# Design review: a minibinder against LolB

## The starting interface

The starting design was an 82-residue helical minibinder set against LolB, an outer-membrane lipoprotein from Legionellaceae. All structures and outcomes here are a model's predictions, unverified by measurement.

Target sequence: MNNLTKLAIIPVCLLTACAPPRPAAELPENKVMPVEQRKEKTETISSWEIRGAMAAKSKSKGWSATMNWVQNGPNTYQIRLMGPLGGGTVLIDKKGSTITFQDGPKKITSHNADELLAQQTGIKLPVNNLYYWVRGLPAPGSVAAEHRDQYNHLTQLKQSGYTINFAKYTSVKGTDLPSMIHLQGNGVMVKVVIQNWTV

Starting design: MFKERRRAFPPGMFEERSEFIDLYMRFLEANHDYFLAKRSGRASAAELRRLKEERQRRYDKLTRRFPSEKLRAHLAGFFKGD

Folding the sequences together gives this model.
Amino acid sequence: MNNLTKLAIIPVCLLTACAPPRPAAELPENKVMPVEQRKEKTETISSWEIRGAMAAKSKSKGWSATMNWVQNGPNTYQIRLMGPLGGGTVLIDKKGSTITFQDGPKKITSHNADELLAQQTGIKLPVNNLYYWVRGLPAPGSVAAEHRDQYNHLTQLKQSGYTINFAKYTSVKGTDLPSMIHLQGNGVMVKVVIQNWTV
Amino acid sequence: MFKERRRAFPPGMFEERSEFIDLYMRFLEANHDYFLAKRSGRASAAELRRLKEERQRRYDKLTRRFPSEKLRAHLAGFFKGD
């Protein structure tokens, strides 16, 4: 009657008390946190290297490239674009208020990044906003709409006439950052796939 | 008589047709999905095989629609992490 020898088996609780497996480094951490805490955590990442690819279209013309993007604070970066069909290499280099666009021997320097890059790439983007958007953050200024998932990752942002969809996230040193971004608006469509973040 | 137009960036990335851009990005997205799952260490063998087969399907569609030795050489680099 008191056959509670099966009682030692009842610690089914021990099976349920096992810690979940450690998430792999490439999957997002998916920790729930308040929006402001997530923004503050992401904002500590102000320098990075991105390796990936992007494509841009305007009306039925466009281009695609592999990309290496090195950022050192908000005002210093180098972006290298390399065409998949042998279209050459483009270097975009910003140091302080000066931006340089280089395509082979052609080198153009300007103080207006948006205008220079629109002229040279055919794609109009607010370049200063990309510093924020690539990390899954709204840029400074008014925001028309934000949508977030249950972890408060930014999943869609409407800002400055663009709609940005953050389709995938990855974990980078314990912070979730976008790895697949689709942007559209102002006559353009851009897709970015980030193969690797180094922070 | 020289063929220097290849140096132009947009629109001179061969004025790539919208279909090429779409197929190229679909391949890159499938490749990203495969490697994200693979590097997680948590995907089942069946999931990894499905993602790898989807990447192959998109590679085949891209390279059949746009046959190019330069394109195939470029794409080969994405398989080095297998």

The binder's second helix lay across the target's strands, with Ile21 against LolB Trp63, Met25 against LolB Met54 and Ala55, and His32 against LolB Met180 and Val193. Its far end reached the loop around LolB Glu26, while binder Phe20 and the fourth helix met the loop carrying LolB Pro84 and Leu85.

## The N-terminus and the strand face

The first variant had phenylalanine in place of Arg5, glutamate in place of Arg6 and lysine in place of Phe35, and read as a gain in predicted affinity. None of the old residues had held a steady contact. In a shifted pose, the first helix set Phe5 against LolB Trp63, Ser64, Pro84 and Leu85 and paired Glu6 with LolB Lys61, while Lys35 only grazed LolB Gln195. Engaging that helix may explain the gain, though no mutation was isolated. This became the working design.

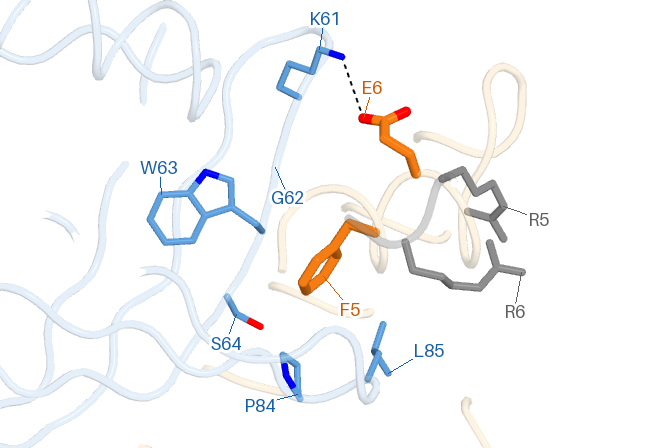
Phenylalanine in place of Arg5 and glutamate in place of Arg6 near LolB Lys61, Trp63 and Leu85, with old side chains gray, new ones orange and target residues blue. These views use one predicted model apiece and draw its polar contacts as dashes; some don't hold up in repeat predictions, and the text doesn't count them.

Serine in place of Met1, with tyrosine in place of His32, weakened the modelled interaction. Met1 had nestled among LolB Trp63, Leu81 and Val90, whereas serine found no lasting partner, and the pose moved. Tyr32 kept the hydrogen bond to LolB Ser179 and touched more of the surface. Either mutation could have been responsible.

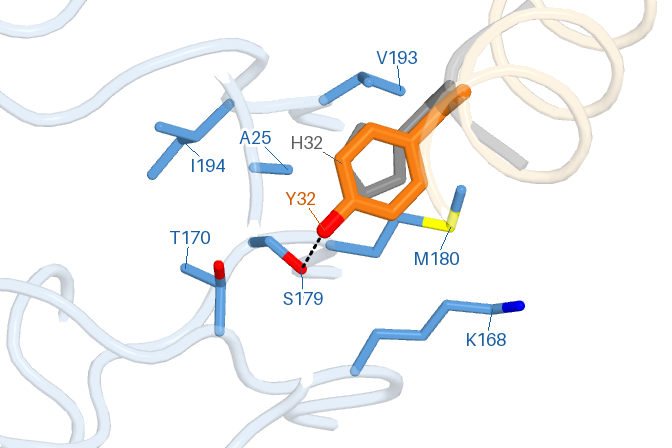
Tyrosine in place of His32, near LolB Ser179, Met180 and Val193.

For this binder, leucine in place of Lys70 was predicted to be binding-neutral and was not kept. Both side chains reached from the fourth helix to LolB Leu85, and losing the contact with LolB Gly86 seemed unimportant.

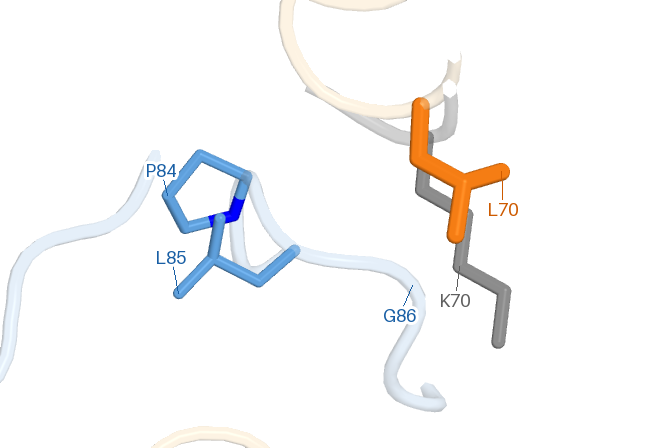
Leucine in place of Lys70, near LolB Pro84, Leu85 and Gly86.

A variant with phenylalanine in place of Met1, threonine in place of Glu4 and methionine in place of Ser18 was expected to test behind the working design. Phe1 lay toward LolB Lys61 and Thr121, Thr4 traded hydrogen bonds with the target's loop backbone for bonds to LolB Asp103, and Met18 gave up serine's bond to LolB Lys57. Their costs could not be separated.

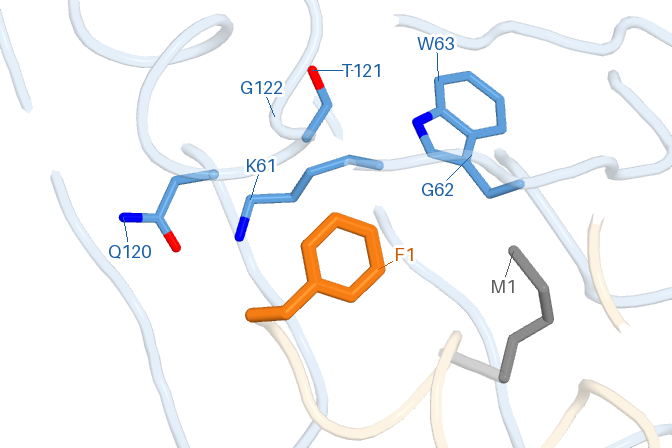
Phenylalanine in place of Met1, near LolB Lys61, Trp63 and Thr121.

Arginine in place of Phe9, leucine in place of Ile21 and threonine in place of Glu29 read as a large loss in predicted affinity. In the binder's loop, Phe9 had only brushed LolB Leu85, and arginine held no contact. Leu21 stayed on LolB Trp63, but the shorter Thr29 scarcely reached LolB Met180. The pose shifted and the binder's first two residues left LolB Trp63, suggesting a broadly disturbed fit.

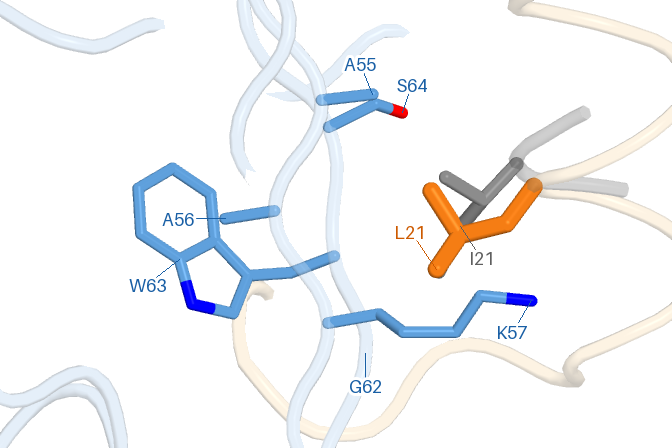
Leucine in place of Ile21, near LolB Gly62, Trp63 and Ser64.

The thing to know about tyrosine in place of Met1 was that it weakened the computed interaction. The terminal residue kept its backbone hydrogen bonds and added a bond to LolB Ser64, but no longer touched LolB Trp63 or Leu81. A rigid ring may have fitted this hydrophobic patch less well than flexible methionine.

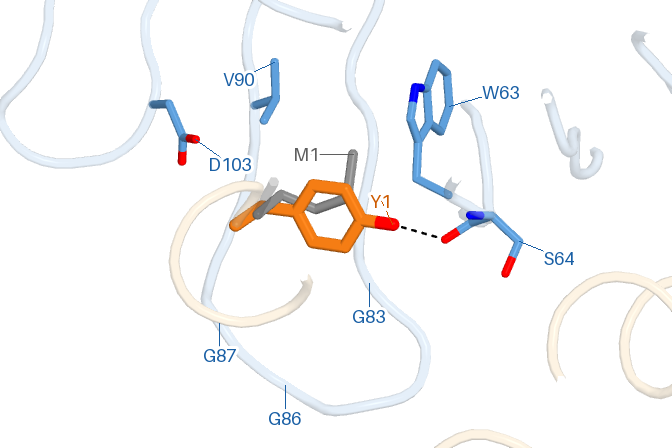
Tyrosine in place of Met1, near LolB Trp63, Ser64 and Val90.

## Along the second helix

Tyrosine in place of Arg39 was neutral for predicted binding and was set aside. Near the helix's end, it exchanged contact with LolB Ala24 for LolB Pro23, suggesting a tolerant edge position.

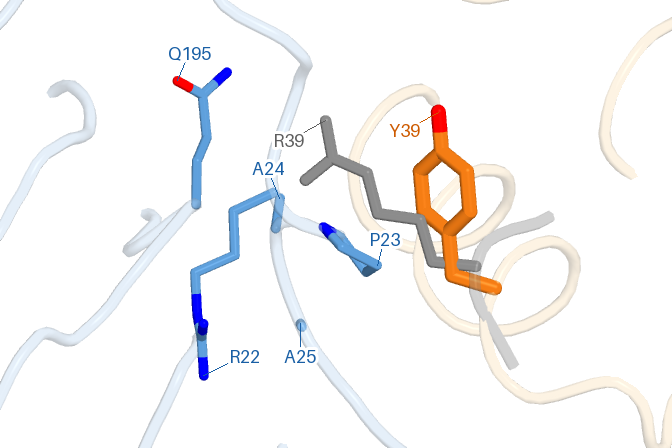
Tyrosine in place of Arg39, near LolB Pro23 and Ala24.

Aspartate in place of Met25, with valine in place of Arg39, was expected to come out far behind the working design. Asp25 still touched LolB Lys191 but lost methionine's packing against LolB Met54 and Ala55, while Val39 met LolB Arg22 and Pro23. The likelier cost was a short, charged side chain at a largely nonpolar site.

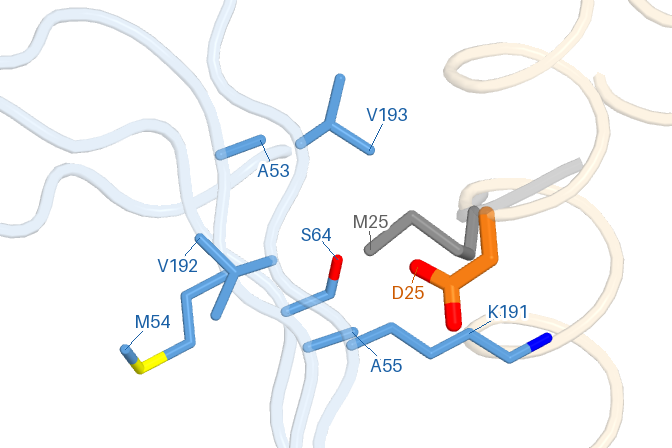
Aspartate in place of Met25, near LolB Met54, Ala55 and Lys191.

Glutamine in place of Leu36 read as a gain in computed affinity and joined the working design. Leucine had simply rested on the target's loop. Glutamine still lay against LolB Glu26 and Leu27 and added hydrogen bonds to the backbone of LolB Glu26 and Tyr169. Its amide plausibly satisfied polar groups that leucine could only cover.

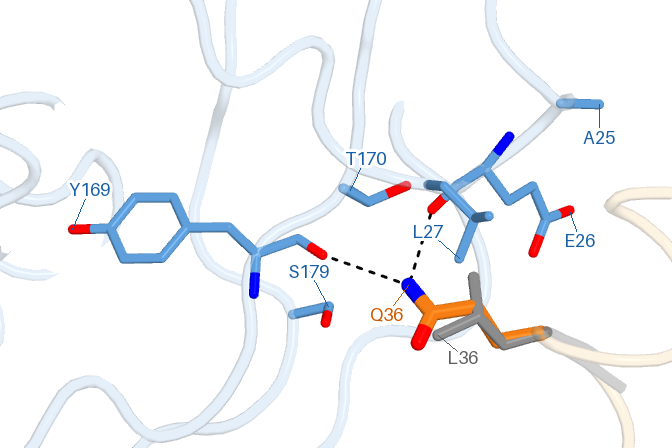
Glutamine in place of Leu36, near LolB Glu26, Leu27 and Tyr169.

Tyrosine in place of Ile21 weakened the predicted interaction. Isoleucine had sat against LolB Gly62 and Trp63. Tyrosine also reached LolB Ala55, Lys57 and Ser64, but the pose changed and binder Met1 lost contact with LolB Trp63, Ala65 and Leu81. The ring was probably too bulky for this close approach.

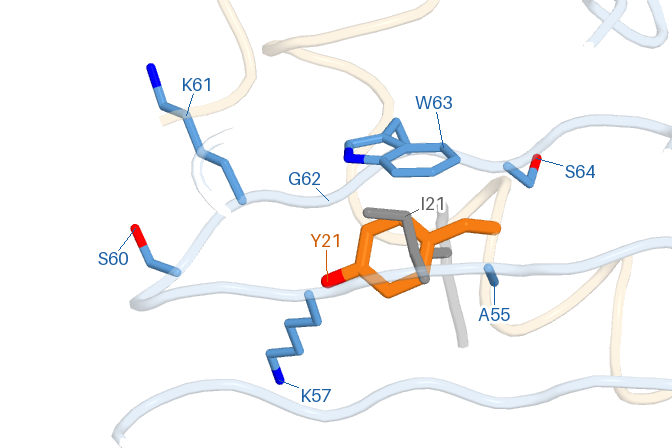
Tyrosine in place of Ile21, near LolB Ala55, Lys57 and Trp63.

## The Trp63 patch and the flanking loops of LolB

For this binder, histidine in place of Phe5 was modelled as binding-neutral, so phenylalanine stayed. Histidine kept none of the packing around LolB Trp63 and Leu85, and the contacts did not explain why that cost so little.

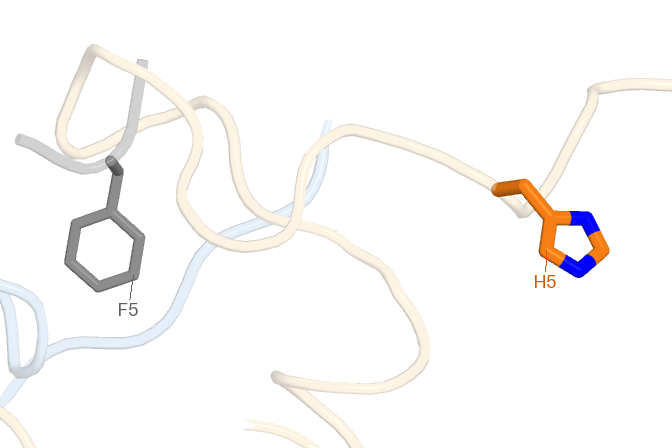
Histidine in place of Phe5, with no target residue near enough to draw.

Glutamate in place of Phe2, with lysine in place of Gln36, was expected to test level with the working design and was not adopted. Glu2 left a hydrophobic patch including LolB Val90 and Phe101 for LolB Lys61 and Gly62. Lys36 replaced glutamine's bonds with a salt bridge to LolB Glu26 and a hydrogen bond to LolB Thr170. New polar contacts may have offset the losses.

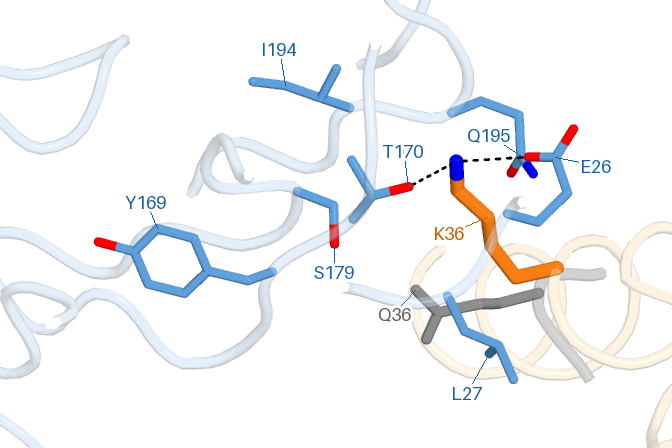
Lysine in place of Gln36, near LolB Glu26 and Thr170.

Glutamate in place of Met1 made no real difference to predicted affinity, and methionine remained. Glu1 abandoned the hydrophobic patch, lying against LolB Lys61 and hydrogen bonding to LolB Gly62 and Gln120. The terminus apparently had an alternative, polar way to sit.

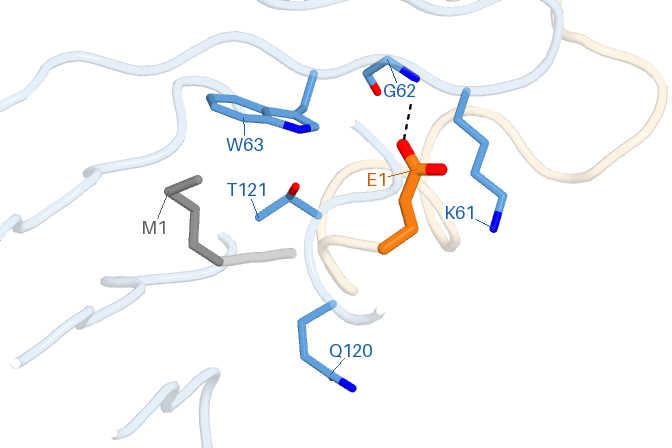
Glutamate in place of Met1, near LolB Lys61, Gly62 and Gln120.

## The central strands and the first helix

Aspartate in place of Met25, this time with isoleucine in place of Arg39, greatly weakened the modelled interaction. Asp25 formed a salt bridge with LolB Lys191 but again lost LolB Met54 and Ala55, and Ile39 gave up arginine's salt bridge to LolB Glu26. The new charge pair seemed a poor substitute for nonpolar packing.

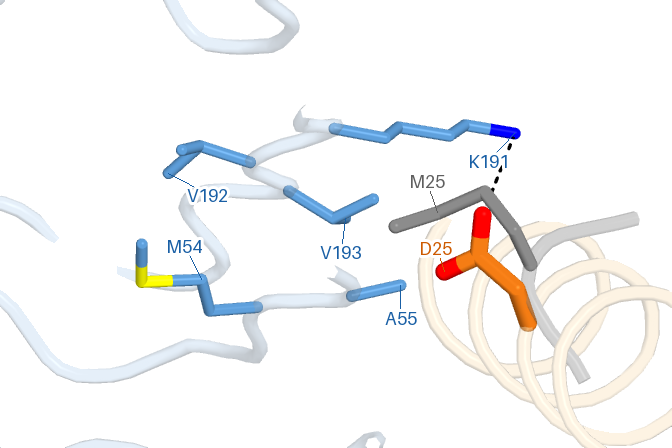
Aspartate in place of Met25, beside LolB Met54, Ala55 and Lys191.

Tryptophan in place of Glu6, with leucine in place of Arg17, severely hindered predicted binding. Trp6 exchanged the salt bridge to LolB Lys61 for contact with LolB Trp63, while Leu17 touched LolB Gly62 as arginine had. Binder Met1, Phe2 and Glu4 all lost contacts, so the large ring may have unsettled the N-terminus, though removing Arg17 could also have mattered.

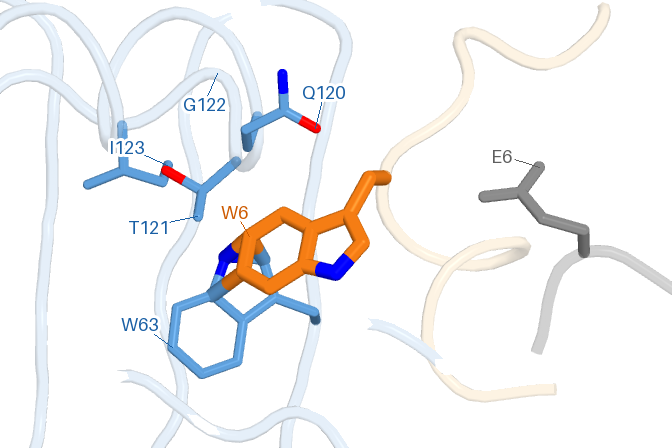
Tryptophan in place of Glu6, near LolB Trp63 and Thr121.

Isoleucine in place of Glu6, with alanine in place of Leu28, was expected to come out ahead of the working design, and both were kept. Ile6 lost the salt bridge and had no steady partner, while Ala28 only skimmed LolB Ala53, where leucine had packed. Binder Arg17 gained a hydrogen bond to the backbone of LolB Ser60, and binder Tyr24 reached LolB Ala65. A smaller residue may have let the second helix settle, but neither mutation was tried alone.

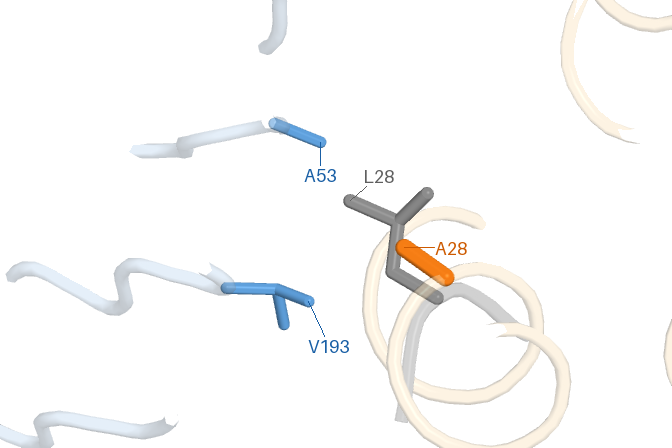
Alanine in place of Leu28, near LolB Ala53 and Val193.

## The whole interface

That variant was the best overall, predicted to be far better than the start. It carried Phe5, Ile6, Ala28, Lys35 and Gln36.

Final design: MFKEFIRAFPPGMFEERSEFIDLYMRFAEANHDYKQAKRSGRASAAELRRLKEERQRRYDKLTRRFPSEKLRAHLAGFFKGD

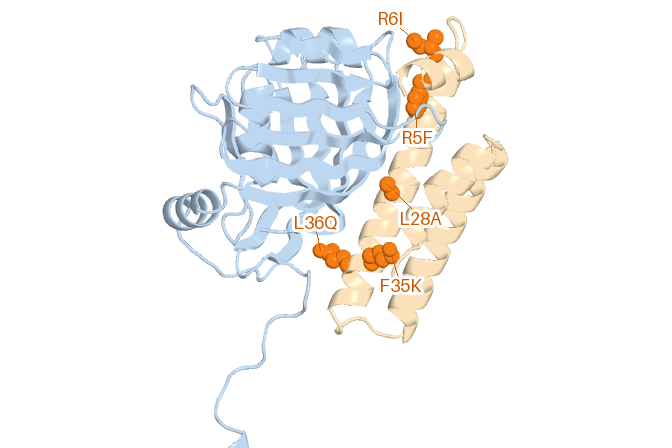
The final complex, with LolB pale blue, the binder pale orange and side chains that differ from the start as orange spheres.

The predictions favored a second helix with compact, nonpolar Ile21 against LolB Gly62 and Trp63, hydrophobic Met25 over LolB Met54 and Ala55, and a hydrogen-bonding side chain at position 36, where glutamine gave the only gain traced to a single mutation. Binder Asp22 and Asp33 paired with LolB Lys57 and Lys168 but were never varied. Ile6 and Ala28 were favored together.

The predictions also favored an N-terminus engaged around LolB Trp63, although binder Phe5 could become histidine and Met1 could become glutamate. Binder positions 39 and 70 each tolerated a substitution. The choices to avoid were aromatic rings at binder positions 1 and 21, aspartate at 25, and the combinations of Trp6 with Leu17 and of Arg9 with Leu21 and Thr29.